Reshaping a minibinder for a bacterial N-acetyltransferase

The starting design is a helical minibinder of 82 residues with no settled position on its target, an N-acetyltransferase from a Geodermatophilaceae bacterium. Every structure and binding outcome here is computed rather than measured.

Target sequence: MSVRIDVTDNSAAQRYEAHADGREAGYIDYRVRDGRITLVHTEVHDDFEGKGVGSTLVKGALAQAAEAGLELLPVCPFVASYVKRHPEYVDFVPASERARFGLPETPGPT

Starting design: SPSPETEKEIKKVFKKIQTMDPKQIAKYLKKDKKLKKFGRDLLKLLLEDPKYRKMFLEYIGDDMSDEFFKEFIDETMEEINQ

Computed backbone of the complex, before any changes:
């Protein structure tokens, strides 16, 4: 059974944070520039390993960035791999950048 | 079928690789000969046994399709073999 995980935007620290049972379980560092959000680094705290925190955190961060109207630069290799496996998010990566991250030029149907 | 002791080692590897892409996983598994052999056997097991595929996906919390799962594992194996 997966742990309930909430993903929130800590804009003061420039990171999305995952919380499980009221405790921080992990985060994704980001930077915003010119309408694009760069997801730089993903961390899962040791006490929360093996509970699906990493993938849930990426999913939550992508959903919130999309809702904010930001284009995505998945510099973090884990995030780029997630987007490759969940191609509904490819639309948010600028077309000119997709090859850099191993993504298809045209987003696939979901 | 893996023994209980082997399943513990499998979960240790799952913990290590849970935020890695295929290239990073391959680099980790290639650190020594025993880990490389274990990793190759594990990747084959993930493709062959639905129990371990399900265990892996539940562990990392990812609901990727069977097709993308196979691509993920195949890419990791290709990186190990390079």
């Amino acid at each position: 059974m997966s742990v309930r995980i909430d993903v929130t935007d800590n804009s003061a620290a420039q990171r999305y944070e995952a919380h499980a049972d009221g405790r921080e379980a992990g985060y994704i560092d980001y930077r915003v520039r010119d309408g694009r959000i760069t997801l730089v680094h993903t961390e899962v705290h040791d006490d929360f390993e093996g509970k699906g925190v990493g993938s849930t955190l990426v999913k939550g961060a992508l959903a919130q960035a999309a809702e904010a109207g930001l284009e995505l630069l998945p510099v973090c290799p884990f995030v780029a791999s997630y987007v490759k496996r969940h191609p509904e998010y490819v639309d948010f990566v600028p077309a000119s950048e997709r090859a850099r991250f191993g993504l298809p030029e045209t987003p696939g149907p979901t | 079928s893996p023994s209980p002791e082997t399943e513990k080692e499998i979960k240790k590897v799952f913990k290590k690789i849970q935020t890695m892409d295929p290239k990073q996983i391959a680099k980790y598994l290639k650190k020594d000969k025993k880990l490389k052999k274990f990793g190759r056997d594990l990747l084959k097991l993930l493709l062959e046994d639905p129990k371990y595929r399900k265990m892996f996906l539940e562990y990392i919390g990812d609901d990727m399709s069977d097709e993308f799962f196979k691509e993920f594992i195949d890419e990791t194996m290709e990186e190990i073999n390079q």

Each trial makes substitutions in the working design, the best binder so far.

Does F72Y, in the binder's fifth helix, reduce predicted binding? No, binding roughly holds, and Phe72 stays. Tyr72 lies against the target's Arg85, but its added hydroxyl brings no evident advantage.

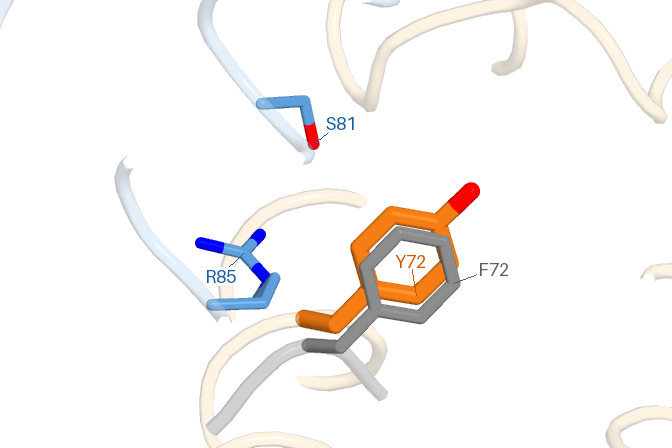
F72Y beside target Ser81 and Arg85, with the old side chain gray, the new one orange and target residues blue. Throughout, dashed lines are the polar contacts of just the one model drawn; a bond that most other predictions lack is treated as absent in the text.

How does predicted affinity change with D62N, which removes a charge from a binder loop? It falls. The binder still has no reliable placement, so contacts cannot explain the loss.

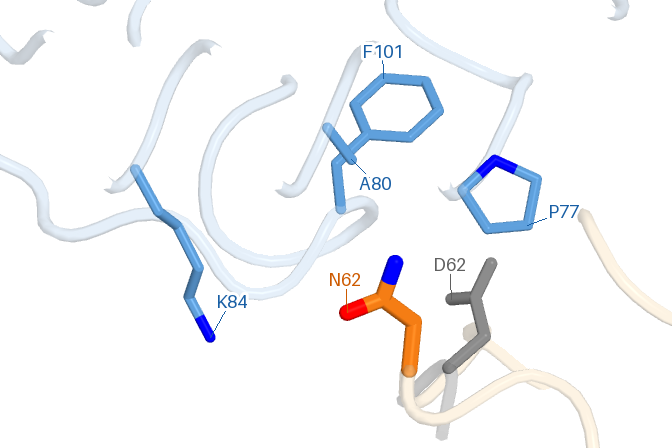
D62N near target Pro77, Ala80, Lys84 and Phe101, with the old binder laid onto the new pose.

Does F72Q, which trades a ring for a polar amide, lose or gain predicted affinity? It loses affinity, and the placement remains uncertain. Since tyrosine is tolerated, this position may prefer a large aromatic ring.

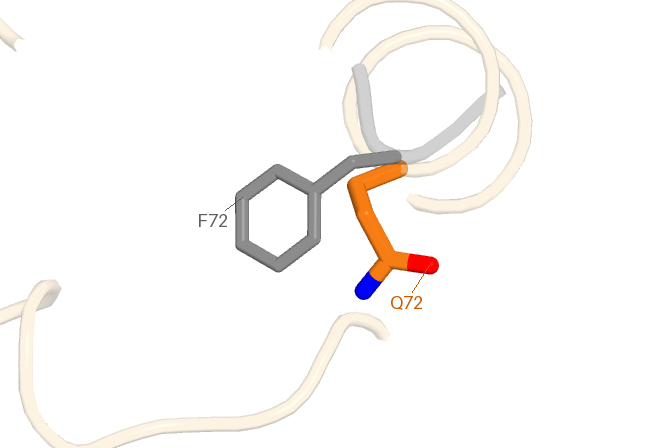
F72Q, with the old binder laid onto the new pose and no target residue close enough to draw.

Do F72H and E75A, both in the fifth helix, reduce predicted binding? Yes, they do, and no clear interface emerges. Either the smaller, more polar ring or the missing negative charge could be responsible.

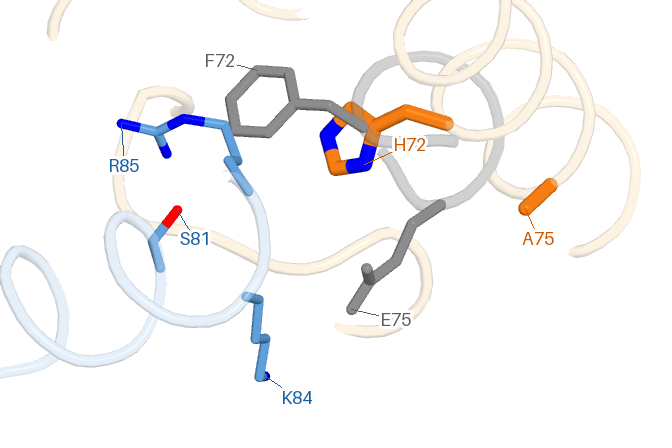
F72H and E75A beside target Ser81, Lys84 and Arg85.

What happens to predicted affinity when D21E lengthens an acidic loop residue? It falls. With the binder still unsettled, there is no structural explanation.

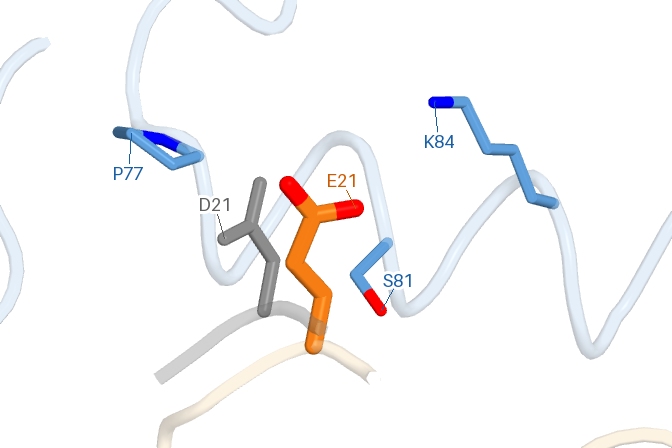
D21E beside target Pro77, Ser81 and Lys84.

Does M20F, which replaces a flexible side chain in the same loop with a ring, lose or gain predicted affinity? It gains, and this variant becomes the working design. The binder now has a defined position, with Phe20 against the target's Arg85. Aromatic rings pair well with arginine's flat, charged end, which may help steady this arrangement.

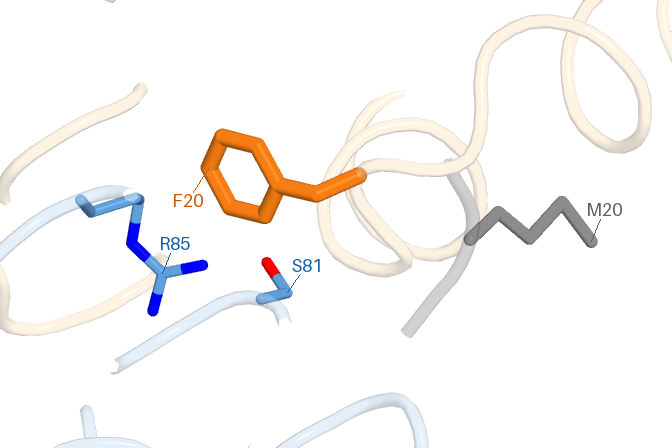
M20F near target Ser81 and Arg85, with the old binder laid onto the new pose.

Do K15R, E58R and D63L together reduce predicted binding? The binder's Lys15 and Glu58 graze the target's Glu49 and Gly50 respectively, and its Asp63 makes a backbone hydrogen bond to target His86. Yes, predicted binding drops sharply, and the defined position is lost. Removing two acids may upset the charge balance, but no substitution can be singled out.

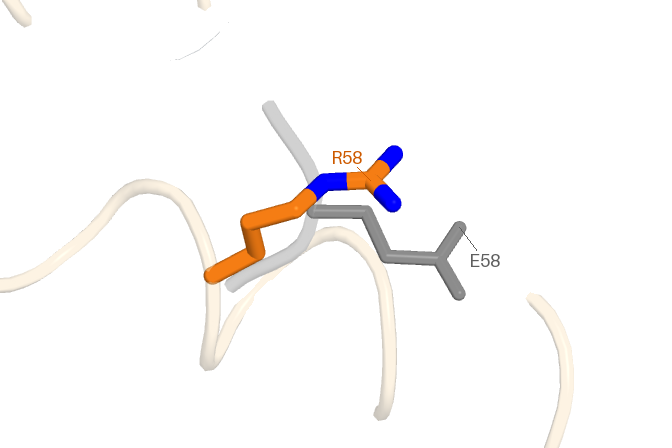
E58R laid onto the earlier design's pose, with no target residue close enough to draw.

How does predicted affinity respond to F20M, E58R and F68Y? The binder's Phe20 rests on target Arg85, Glu58 brushes Gly50, and Phe68, in the fifth helix, lies against Lys84 and Arg85. Predicted affinity falls steeply, leaving no dependable pose. Altering two partners of Arg85 could be costly, although E58R is also shared with the previous loss.

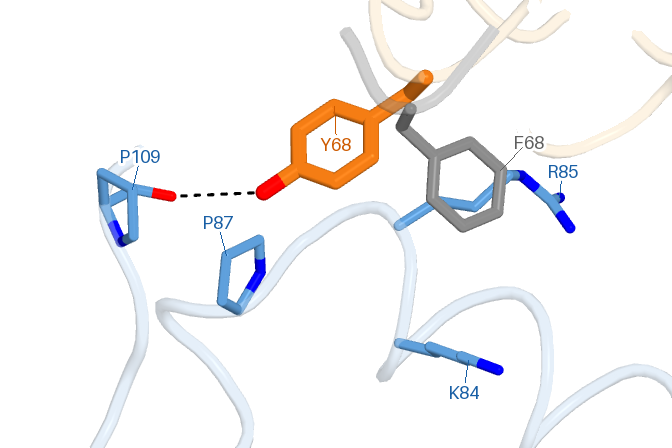
F68Y beside target Lys84, Arg85, Pro87 and Pro109.

Does K15L lose or gain predicted affinity, given that this first-helix lysine only skims the target's Glu49? It does neither, and Lys15 stays. Leucine sits more closely against Glu49, so the positive charge seems dispensable in this arrangement.

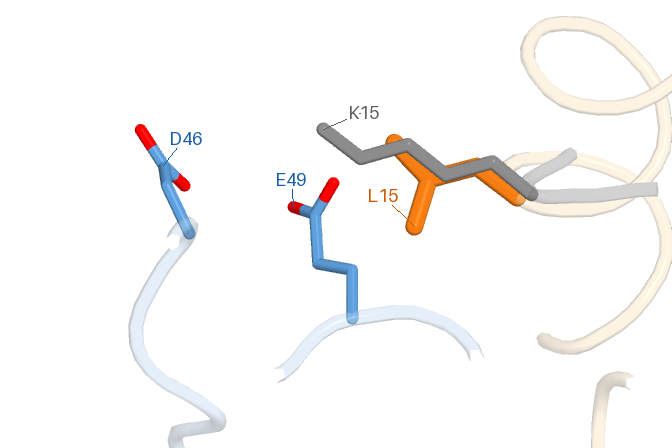
K15L beside target Asp46 and Glu49.

Do Q18R and F20Y reduce predicted binding? Gln18, at the end of the binder's first helix, lightly touches target Glu49 and Phe78, while Phe20 leans on Arg85. Yes, the predicted loss is large, and the placement becomes uncertain. A long, positive side chain at 18 or a hydroxyl at 20 may fit poorly.

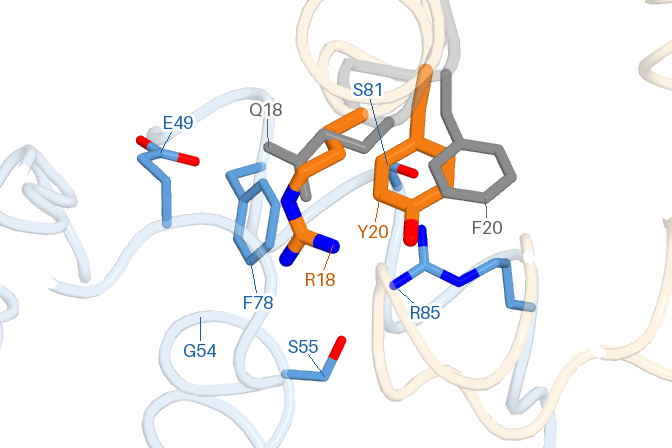
Q18R and F20Y laid onto the earlier design's pose, near target residues including Glu49, Phe78 and Arg85.

What does Y59H do to predicted affinity, where the binder's fourth-helix tyrosine lies against target Gly50? It lowers it greatly, and the binder loses its settled position. Glycine leaves the target's backbone exposed, and a broad tyrosine ring probably covers it better than the smaller histidine.

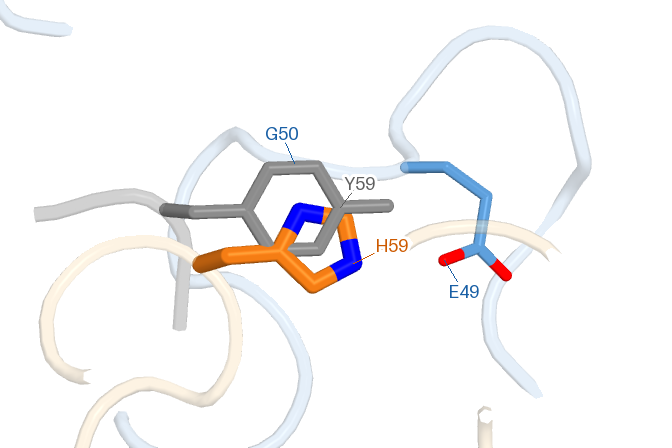
Y59H laid onto the earlier design's pose, beside target Glu49 and Gly50.

Does pairing Y59H with D62Q lose or gain predicted affinity? The binder's Tyr59 covers target Gly50, while its Asp62 touches Ser55 and His86, hydrogen bonds to His86 and forms a salt bridge with Arg85. The pair loses heavily, with no reliable pose. Glutamine cannot keep the salt bridge, but Y59H alone already causes a large loss, so the cost of D62Q is unclear.

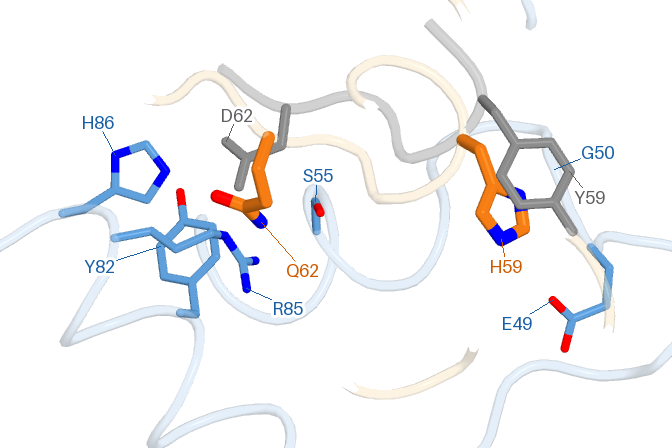
Y59H and D62Q laid onto the earlier design's pose, near target residues including Gly50, Ser55, Arg85 and His86.

Does K15S, which shortens the lysine grazing target Glu49, reduce predicted binding? No, binding holds, and the working design is unchanged. Ser15 keeps a faint contact with Glu49, and the binder's Phe20 picks up target Ser81. With lysine, leucine and serine faring alike, position 15 appears permissive.

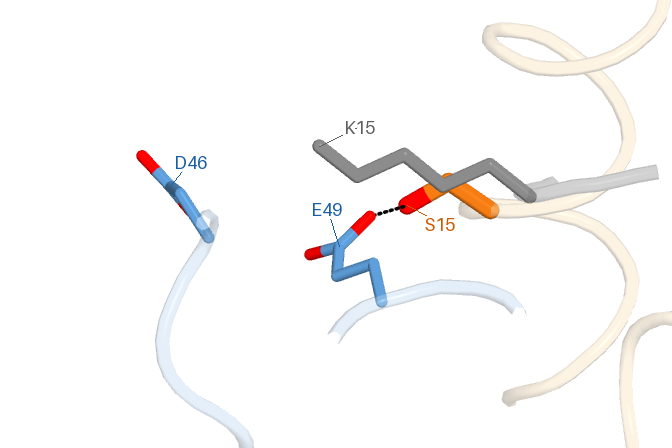
K15S beside target Asp46 and Glu49.

How does predicted affinity change with Q18E and T19G? The binder's Gln18 brushes target Glu49 and Phe78, and Thr19, in the following loop, just reaches Ser81. Predicted affinity rises, and both substitutions join M20F in the working design. Glu18 settles against Phe78, Gly19 still grazes Ser81, and the binder's Lys15 gains a salt bridge with Glu49. The helix end may be seated better, though neither substitution can claim the credit alone.

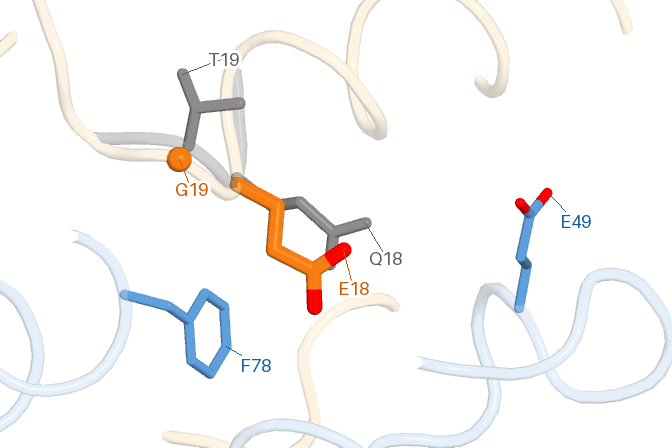
Q18E and T19G beside target Glu49 and Phe78.

Do E9K and G19V lose or gain predicted affinity? Glu9, in the binder's first helix, has no lasting target contact, and Gly19 skims target Ser81. The variant loses a great deal, and its position becomes uncertain. These sparse contacts do not explain why.

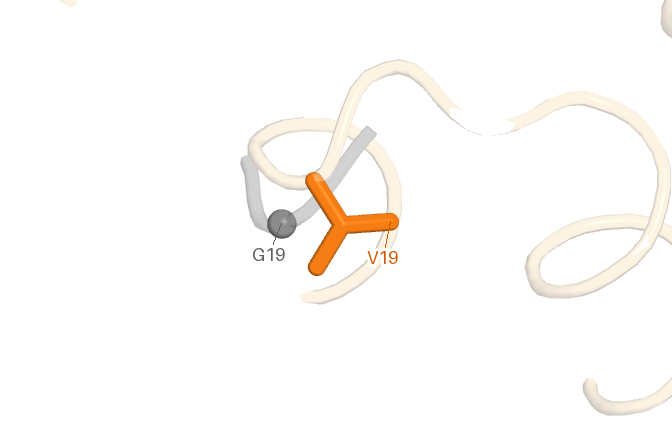
G19V, with no target residue close enough to draw.

Does G19V alone, replacing that glycine near target Ser81, reduce predicted binding? Yes, though less severely, which suggests that E9K adds to the previous loss. Val19 makes only glancing contact with target Pro77, Phe78 and Ser81. In this pose, it may restrict the loop without burying enough surface to compensate.

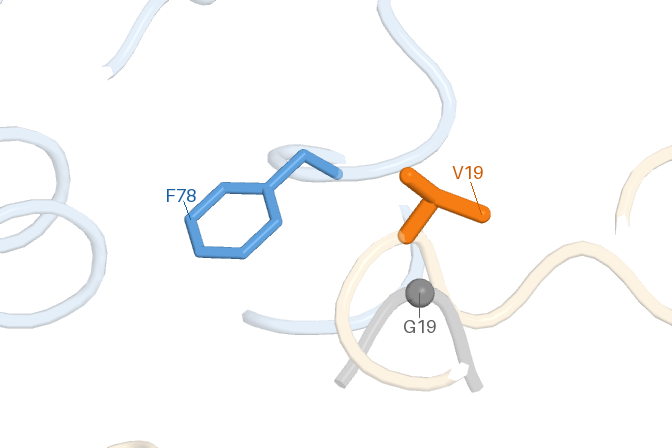
G19V beside target Phe78.

What happens to predicted affinity with E18T and E58H? The binder's Glu18 rests on target Phe78, and Glu58, in the fourth helix, brushes Gly50. Predicted affinity falls sharply, and no clear pose remains. Threonine may lack the reach or charge needed at 18, but every variant that replaces Glu58 has also fared badly.

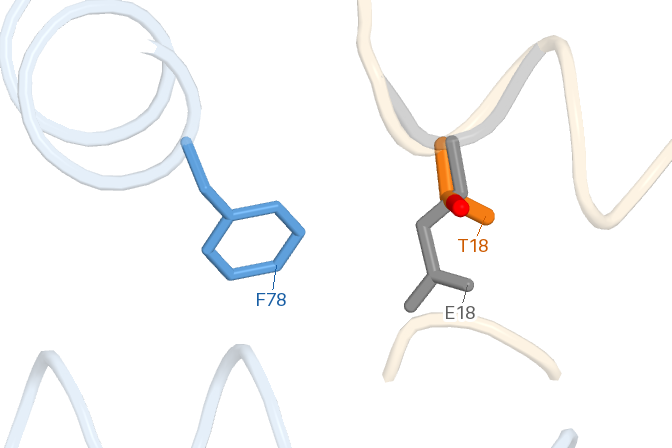
E18T laid onto the earlier design's pose, beside target Phe78.

Does combining E18Q, G61N and M64L lose or gain predicted affinity? The binder's Glu18 lies on target Phe78, while in the loop after the fourth helix, Gly61 skims Gly52 and Ser55, and Met64 presses on Arg85. The combination loses greatly and has no dependable placement. Lost charge, a crowded loop or a poorer fit against Arg85 could each contribute.

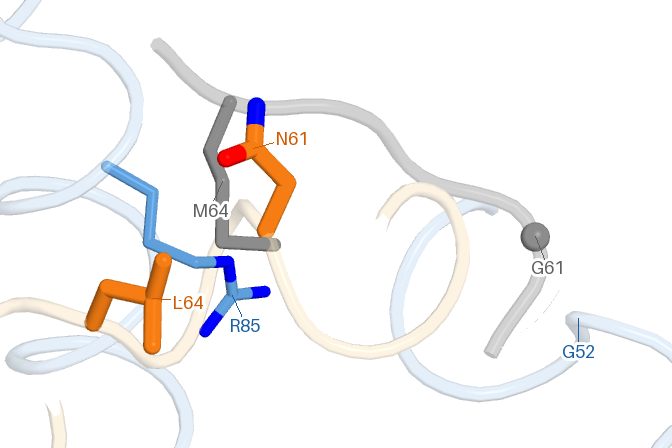
G61N and M64L laid onto the earlier design's pose, beside target Gly52 and Arg85.

Do G19V, F20M and E67K reduce predicted binding? The binder's Gly19 grazes target Ser81, Phe20 rests on Arg85, and Glu67, in the fifth helix, has no steady partner on the target. No, predicted binding increases greatly, and all three are kept.

The binder shifts. Val19 now nestles against target Thr42 and Phe78, Met20 lightly touches Phe78, and Lys67 makes no lasting contact. The binder's Glu18 leaves Phe78 and gains hydrogen bonds to the backbone of target Gly50, Gly52 and Val53. Its Lys15 gives up the salt bridge with Glu49, and its Asp62 moves off Serine 55 of the target. The new hydrogen bonds and better buried valine plausibly outweigh these losses. Since G19V alone is harmful and F20M undoes an earlier gain, the benefit seems to depend on the combination.

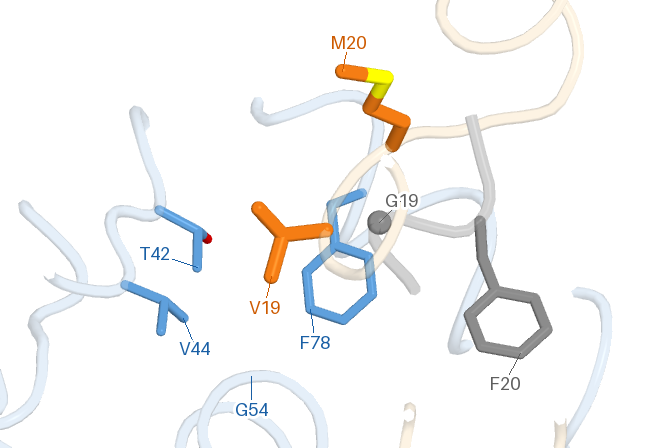
G19V and F20M near target Thr42, Val44, Gly54 and Phe78, with the old binder laid onto the new pose.

This variant is the best overall, with a confidently modelled interface and far better predicted binding than the start. Its net substitutions are Q18E, T19V and E67K.

Final design: SPSPETEKEIKKVFKKIEVMDPKQIAKYLKKDKKLKKFGRDLLKLLLEDPKYRKMFLEYIGDDMSDKFFKEFIDETMEEINQ

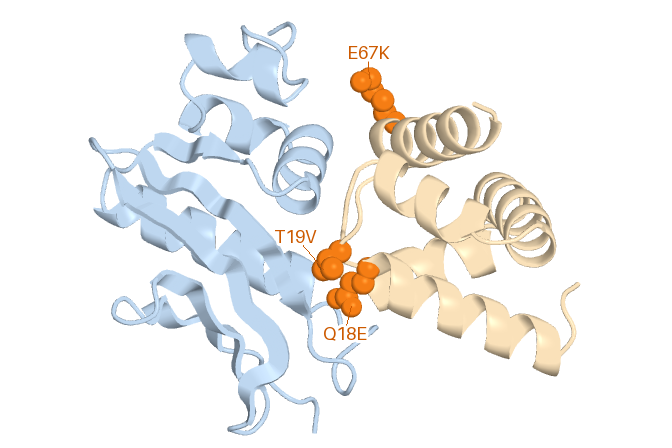
The whole final complex, with the target pale blue, the binder pale orange and side chains that differ from the start as orange spheres.

The predictions favor a binder that holds two patches of this target. At the glycine-rich stretch, they favor glutamate at binder position 18, hydrogen bonding to the backbone of target Gly50, Gly52, Val53 and Gly54. A carboxylate likely suits this spot because backbone NH groups are exposed where a helix begins. The binder's Tyr59 covers Gly50 with a broad ring and bonds backbone to backbone with Lys51 and Gly52, while its Ile60 makes a backbone hydrogen bond to Ser55. Nearby, binder Lys16 pairs with target Glu49, and a small hydrophobic valine at 19 fits against Thr42 and Phe78 when the pose allows.

Around the target's Arg85, the predictions favor acids alongside nonpolar side chains. The binder's Asp62 forms a salt bridge with Arg85 and a hydrogen bond with His86, and its Glu75 pairs with Lys84. Binder Met64, Phe68 and Phe72 surround Arg85, and tyrosine is tolerated at 72 in the starting design.

The predictions argue against histidine at binder position 59, asparagine at 62, glutamine at 72 and lengthening Asp21, which ends up against target Pro77. Replacing Glu18 or Glu58 also looks risky, though that evidence comes only from combined substitutions. Position 15 allows some variety, while positions 19 and 20 are best judged together, in the pose the binder adopts.